# Designing a minibinder for shikimate kinase

The target is shikimate kinase from Desulfovibrionaceae.

Target sequence: MQPHKNIYLIGPRACGKTSVGQALADRLGREFVDTDHAFVATAGMGIADYVLQYGWDAFRDREVEILQRESLAGGRVIGCGGGIVLRQENRTVLKKGITIYLKAAPEELARRLMADPLEAQRPSLTGKSLMDEVRDVLAQRAPLYEGCADSVVAGVDLDETVGMALHEIENLS

Starting binder sequence: MEELFFLLASGEISWNEFVREMFKEYYEEYGEYYGNEELYRRVESGDYSEELIQELLENEEFREYLHYVLKRYARLFF

The predicted pose of the binder on its target:
């Protein structure tokens, strides 16, 4: 039996990469890895702290190293940080596995972000709404998510999204 | 502020340029209360040195502001 390809979940913050990823891994009997959590564990500090201490490029370089390391074993479900698609090195890694874009409308992403107490305490420094910020990030990144994905999944809830992802994985395997 | 994160995340500006521009925004909101006029003048004069960037990041009030901004706003761009 050949080793299973990694399954990569991509999409913006709040698209469900962690929750869908864990549920998917449980259903497939595979290990789940979150690249942001792996980054924090490896660096010994949060991403914001890391950027403040070492800069933005250092964060992105380390993110590349983390994805490469976590991809070596194969057979994993890997929830990728929202910006993973920005670096070519990462996009090359994603092509070696099955990559699923967890797509959600900007309105739904904003709603999920507002449910997080930290995001709800966000000051209005420019008058720009969270909705506008989500739309701007998606405008930049959606072409990259679409270009990297073997399949796009847009479920209305966790159970539907996991079911759709399982179906796509079966078809792509 | 959002435009700066977008430009940083896309690679159109460097971390150092981002820090400089964030300091300008910080100064206009808060920096006069903390006596940061000399640092602001250096930023406006086009000082791009690593020494200035280090001084900005060592300024306790600005460092706390930037840390807060990174923790609260930058997550969308990570």
């Amino acid at each position: 039996m050949q080793p299973h390809k990694n399954i990569y979940l991509i999409g913006p913050r709040a698209c469900g990469k962690t929750s869908v990823g864990q549920a998917l891994a449980d259903r497939l009997g595979r290990e789940f890895v979150d690249t942001d959590h792996a980054f924090v564990a490896t660096a010994g500090m949060g991403i914001a702290d890391y950027v403040l201490q070492y800069g933005w490029d250092a964060f992105r370089d380390r993110e590349v190293e983390i994805l490469q390391r976590e991809s070596l074993a194969g057979g994993r479900v890997i929830g990728c940080g929202g910006g993973i698609v920005l670096r070519q090195e990462n996009r090359t890694v994603l092509k070696k596995g099955i990559t699923i874009y967890l797509k959600a409308a900007p309105e739904e992403l904003a709603r999920r972000l507002m449910a997080d107490p930290l995001e709800a305490q966000r000051p209005s420094l420019t008058g720009k709404s969270l909705m506008d910020e989500v739309r701007d990030v998606l405008a930049q990144r959606a072409p990259l998510y679409e270009g990297c994905a073997d399949s796009v999944v847009a479920g209305v809830d966790l159970d539907e999204t996991v079911g759709m992802a399982l179906h796509e994985i079966e078809n792509l395997s | 502020m959002e435009e700066l994160f977008f430009l940083l995340a896309s690679g159109e500006i460097s971390w150092n340029e981002f820090v400089r521009e964030m300091f300008k925004e910080y100064y206009e909101e808060y920096g006069e209360y903390y006596g940061n006029e000399e640092l602001y003048r250096r930023v406006e004069s086009g000082d791009y040195s690593e020494e200035l960037i280090q001084e900005l990041l060592e300024n306790e009030e600005f460092r706390e502001y930037l840390h807060y901004v990174l923790k609260r706003y930058a997550r969308l761009f990570f």

All structures and binding outcomes here are computed predictions, and none has been tested by experiment.

## R to P at position 63 and R to W at position 75

Q: Should these replacements be avoided?

A: As a pair, yes: predicted binding drops. Binder R75 forms salt bridges with target D116 and E119, despite lying near the like-charged R13. W75 gives these up and packs against the target's R13 and L113. P63 keeps little of the contact with target L52, and proline may strain its helix. Either replacement could be responsible.

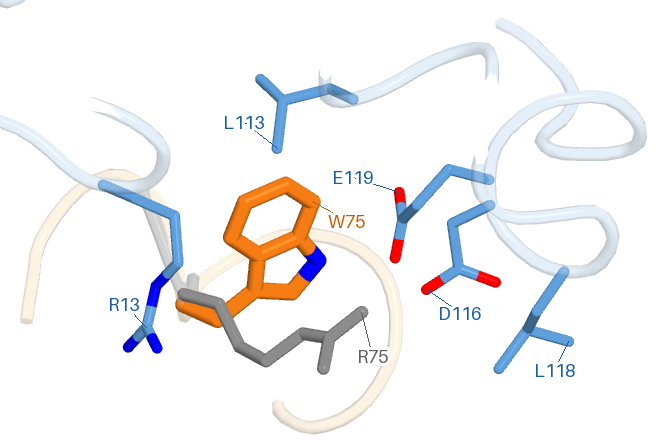
R to W at position 75 near target R13, D116 and E119, with the old side chain gray, the new one orange and target residues blue. Here and below, any dashes link polar atoms that lie close in one sampled model; the text goes by what most predictions agree on, which may be fewer bonds.

## L to W at position 8

Q: Does this replacement make the binder stickier to the target?

A: No, it is predicted to be far less sticky. Binder L8, in the first helix, rests against target W56. With tryptophan there, the model finds no reliable bound arrangement, perhaps because the large ring does not fit.

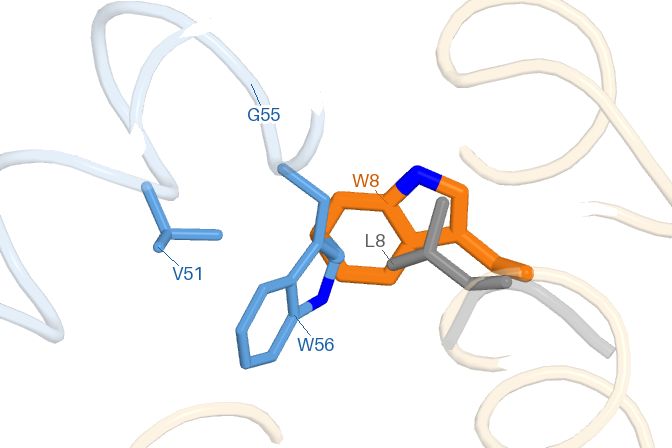
L to W at position 8, with target V51, G55 and W56.

## L to Q at position 8 and W to F at position 15

Q: How does this pair look for binding?

A: Very poor; predicted binding deteriorates sharply, and no dependable complex emerges. In the baseline both residues touch target W56, and binder W15 also covers target V51 and G55. A polar residue at 8 and a smaller ring at 15 could each weaken this greasy patch.

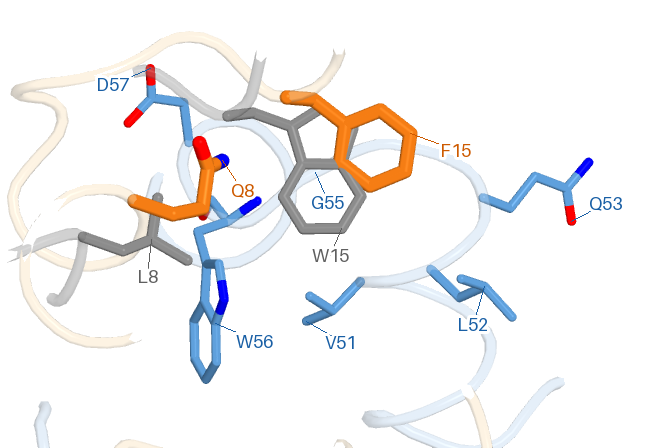
L to Q at position 8 and W to F at position 15, with target V51, G55 and W56.

## L to F at position 76 and F to S at position 78

Q: Do these replacements leave the binder's affinity intact?

A: No, predicted affinity drops. The binder's terminal F78 nestles among target I47, A48, W56 and F59. Little S78 keeps a backbone hydrogen bond to target G83 but loses A48, W56 and the bond to R60. F76 retains the leucine's contacts and adds target L113. The underfilled pocket is a plausible cause, though F76 may contribute.

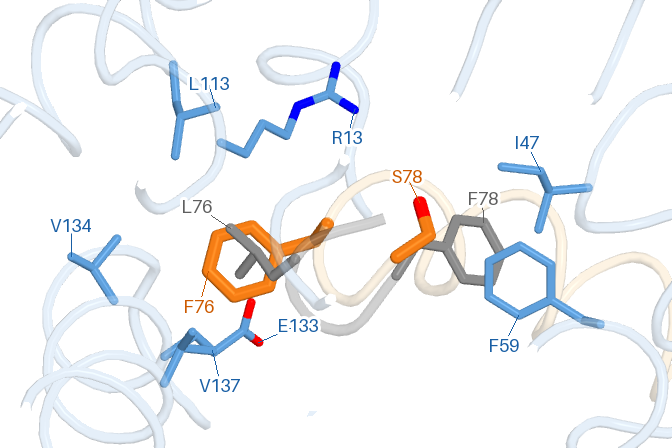
L to F at position 76 and F to S at position 78, with target I47, F59, L113 and V137.

## L to A at position 76

Q: Would this variant bind better or worse than the baseline?

A: Worse, according to the prediction. Binder L76, in the last helix, lies against target E133, V134 and V137. Alanine is too short to reach them, and a new hydrogen bond from its backbone to target R141 apparently cannot make up for the lost packing.

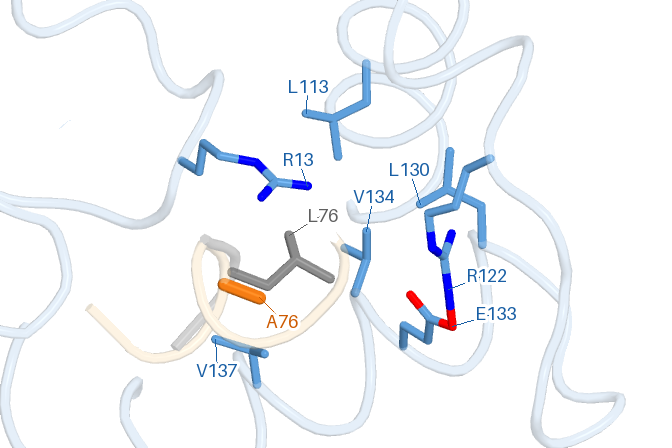
L to A at position 76, with target E133, V134 and V137.

## L to F at position 8 and L to Y at position 57

Q: Does this variant represent an improvement in binding?

A: No, it is a large predicted regression, with no trustworthy placement on the target. Binder L57 only grazes target L52 in the baseline. Suspicion falls on another aromatic ring at 8 crowding target W56, but Y57 cannot be cleared.

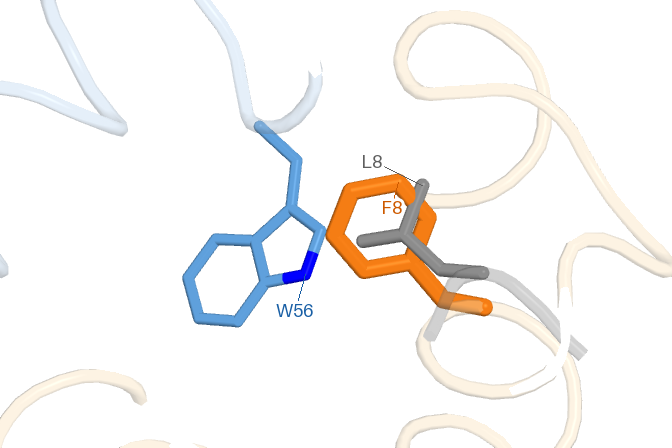
L to F at position 8, beside target W56.

## W to H at position 15 and Y to M at position 73

Q: Should these replacements be avoided?

A: Together, yes: predicted binding falls steeply and the bound position becomes uncertain. Histidine offers target V51 and W56 a smaller, more polar ring. Methionine removes the tyrosine that packs against the target's R122, P123 and L125 and hydrogen bonds to the P123 backbone. The two effects cannot be separated here.

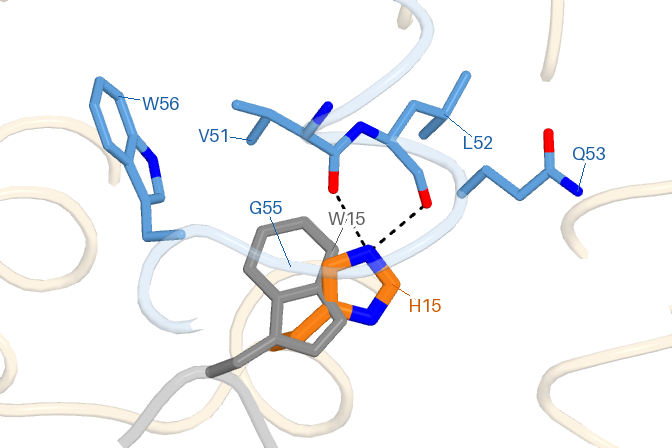
W to H at position 15, with target V51, G55 and W56.

## E to N at position 2 and F to L at position 5

Q: Do these replacements make the binder stickier?

A: Yes, stickier in the model. Binder E2 sits close to target E133, one negative charge beside another. Neutral N2 hydrogen bonds to E133 instead, and binder A9 gains contact with target W56. Neither residue at 5 touches the target steadily, so relief of repulsion is the likelier explanation, though unproven. Both replacements enter the baseline.

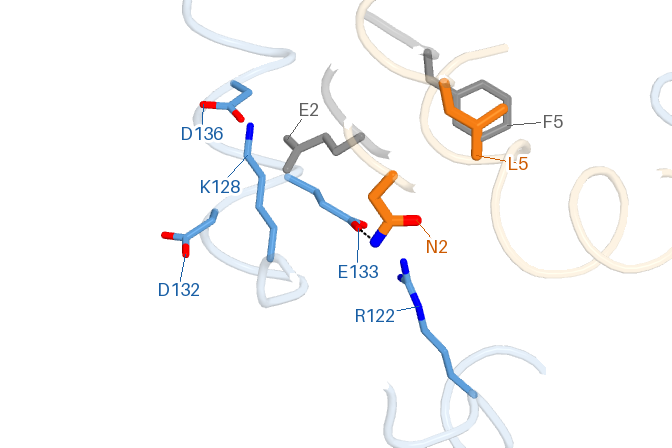
E to N at position 2 and F to L at position 5, with target K128, E133 and D136.

## F to V at position 77 and F to M at position 78

Q: How does this pair look for binding?

A: Poor; computed binding deteriorates. The binder's backbone bonds to target R60, R141 and G83 survive. However, V77 touches target W56 in place of V137, and M78 loses target A48. Aromatic rings may fill this region better, although neither replacement is isolated.

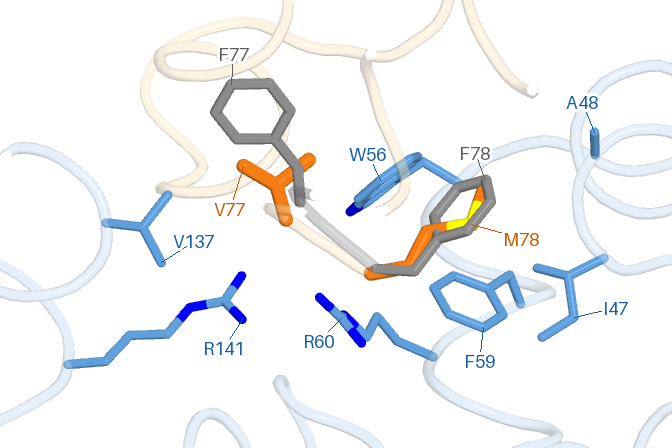
F to V at position 77 and F to M at position 78, with target A48, W56 and V137.

## N to M at position 2 and R to N at position 72

Q: Do these replacements leave affinity intact?

A: Predicted affinity actually increases. M2 still packs against target E133 but has no hydrogen bond to it. Binder R72 bonds to the backbone of target Q121, whereas N72 just brushes target R122. These contacts do not explain the gain, but they suggest that neither bond is essential. Both replacements carry forward.

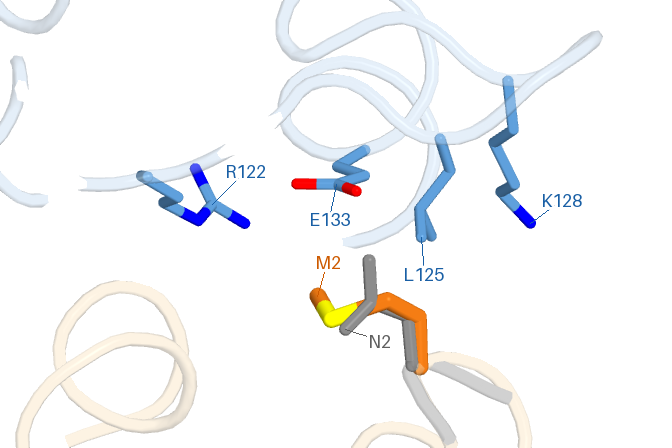
N to M at position 2, with target R122, K128 and E133.

## A to D at position 9

Q: Would this variant bind better or worse than the baseline?

A: It is predicted to bind better. Binder D9 keeps the alanine's contact with target W56 and adds salt bridges to target R60 and R141. Pairing an acid with these two arginines probably drives the gain. Binder Y73 also picks up hydrogen bonds to target R122 and the L125 backbone, while some packing elsewhere is lost. D9 joins the baseline.

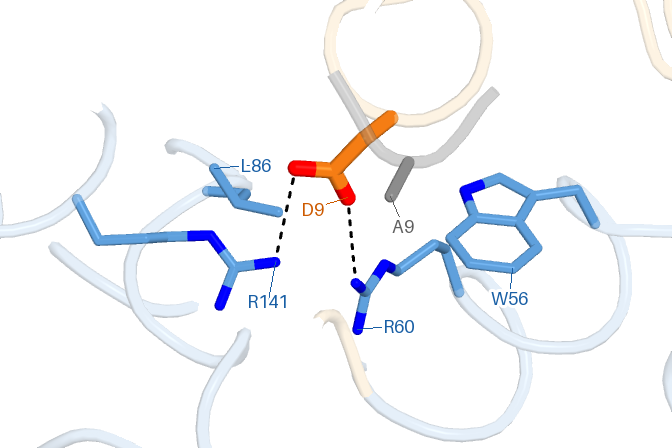
A to D at position 9, with target W56, R60 and R141.

## F to Y at position 78

Q: Does this variant represent an improvement?

A: No; modelled binding is neither better nor worse. Y78 loses target A48 but keeps I47, W56, F59 and both backbone bonds. The ring seems to do the same job, and its hydroxyl finds no partner. The baseline keeps F78.

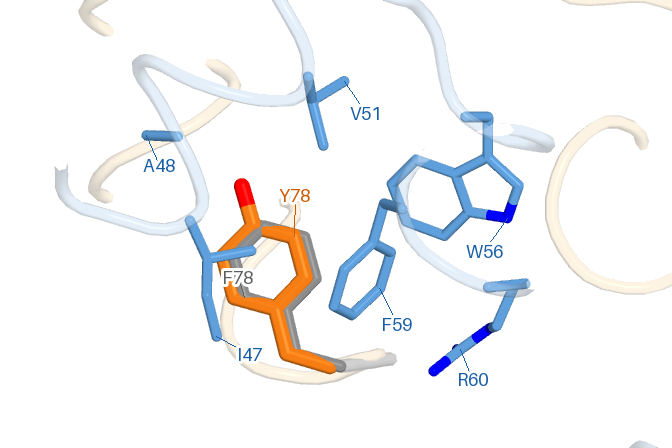
F to Y at position 78, with target I47, A48, W56 and F59.

## F to Q at position 6 and Y to R at position 30

Q: Should these replacements be avoided?

A: Not necessarily; the pair is predicted to be neutral. Binder F6 lies across target D136, V137 and Q140, while Q6 only skims D136 and Q140. R30 loses the tyrosine's faint contact with target L125. Both sites appear forgiving, but neither replacement is kept.

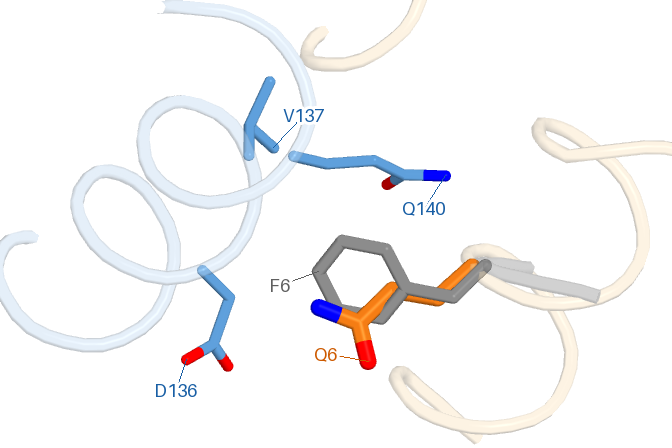
F to Q at position 6, with target D136, V137 and Q140.

## Q to E at position 54

Q: Does this replacement make the binder stickier?

A: No, it is expected to be about equally sticky. Neither residue at this site in the binder's fourth helix makes lasting contact with the target, so the new charge has no evident partner. Q54 stays.

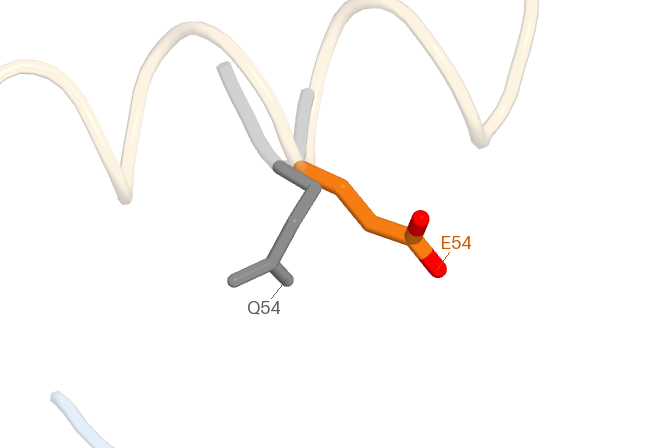
Q to E at position 54, with no target residue near enough to draw.

## Y to R at position 68 and L to F at position 76

Q: How does this pair look for binding?

A: Poor; predicted binding deteriorates. Binder Y68 packs against target P123 and L125 and bonds to the P123 backbone, all of which R68 loses. F76 reaches beyond target L130 to R13, L113, R122 and E133, yet binder Y73 loses its bond to R122. Losing Y68 or crowding by F76 could each account for the drop.

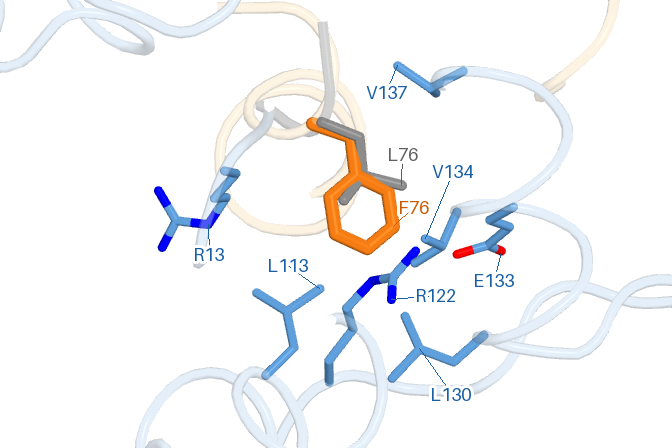
L to F at position 76, with target R13, L113, R122, L130 and E133.

## F to Y at position 6 and L to V at position 8

Q: Do these replacements leave affinity intact?

A: Yes, predicted affinity is intact. Y6 keeps the ring's packing and adds a hydrogen bond to target D136. V8 still touches target W56, now joined by binder L5. Position 8 thus seems to accept a smaller aliphatic residue. With no net gain, the baseline stands.

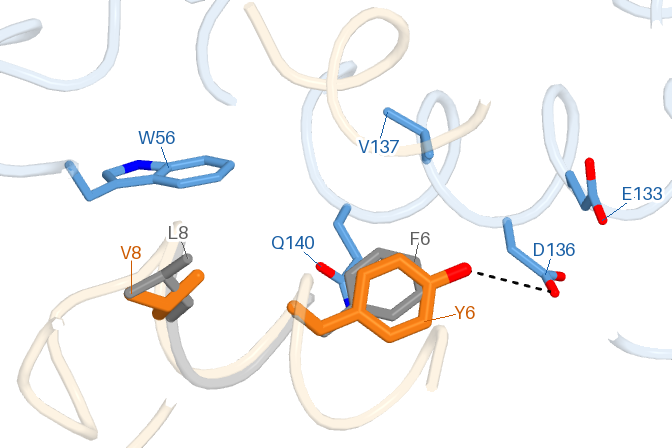
F to Y at position 6 and L to V at position 8, with target W56, D136 and Q140.

## L to V at position 8 and Y to N at position 73

Q: Would this variant bind better or worse than the baseline?

A: Neither; the prediction is about the same. V8 again holds target W56. N73 trades the tyrosine's contacts with target R122, L125 and T126 for a hydrogen bond to target E133. That bond and new packing by binder L5, L76 and F78 may compensate. Neither replacement is adopted.

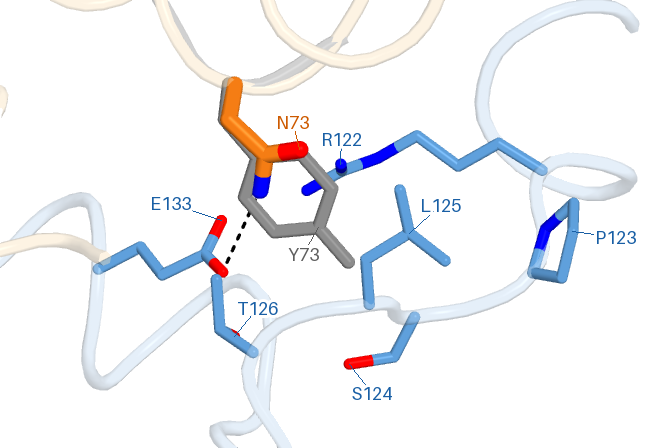
Y to N at position 73, with target R122, L125, T126 and E133.

## F to I at position 77

Q: Does this variant represent an improvement?

A: No, it is a predicted regression. I77 keeps the packing against target W56 and V137 and the backbone bonds to target R60 and R141. Only binder M2's contact with target E133 disappears, so the contacts explain little. A side chain branched near the backbone, like the earlier valine, may fit less well than a flat ring.

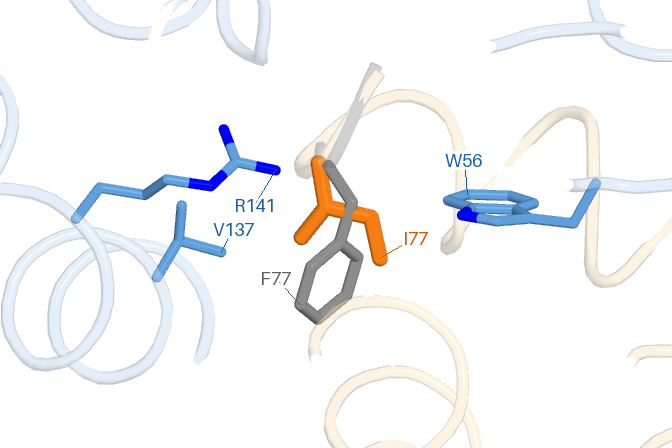
F to I at position 77, with target W56, V137 and R141.

## What this target wants from a binder

The best design carries E to M at position 2, F to L at position 5, A to D at position 9 and R to N at position 72. It is predicted to bind far better than the starting binder, with a confidently modelled interface.

Final binder sequence: MMELLFLLDSGEISWNEFVREMFKEYYEEYGEYYGNEELYRRVESGDYSEELIQELLENEEFREYLHYVLKNYARLFF

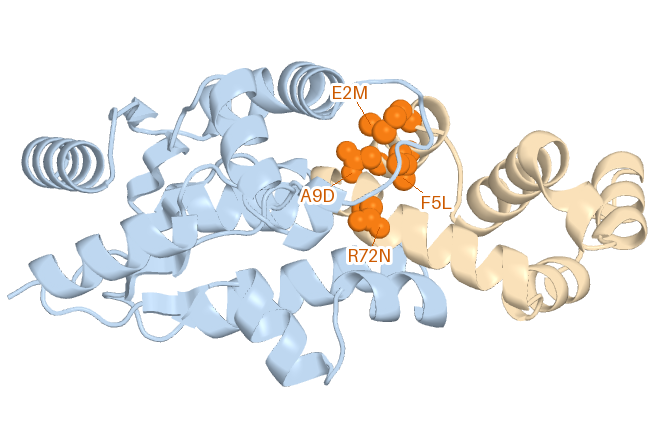
The final complex, with the target pale blue, the binder pale orange and side chains that differ from the start as orange spheres.

The predictions favor hydrophobic packing around target W56, supported by an acid at binder position 9 facing target R60 and R141. They favor leucine at 76, phenylalanine at 77 and an aromatic ring at 78, with the last two residues hydrogen bonding through their backbone. Position 8 suits a compact aliphatic residue, leucine or valine.

On evidence from paired replacements only, they also favor an uncharged residue at 2 beside target E133, tryptophan at 15 over target V51, tyrosine at 68 against target P123 and L125, and arginine at 75 facing target D116 and E119. Binder positions 6, 30 and 54 appear tolerant, and 73 can accept asparagine alongside V8.

The predictions argue against bulky rings at 8, alanine at 76 and isoleucine or valine at 77. Phenylalanine at 76, nonaromatic residues at 78 and proline at 63 also warrant caution, since they appear only in pairs predicted to bind worse.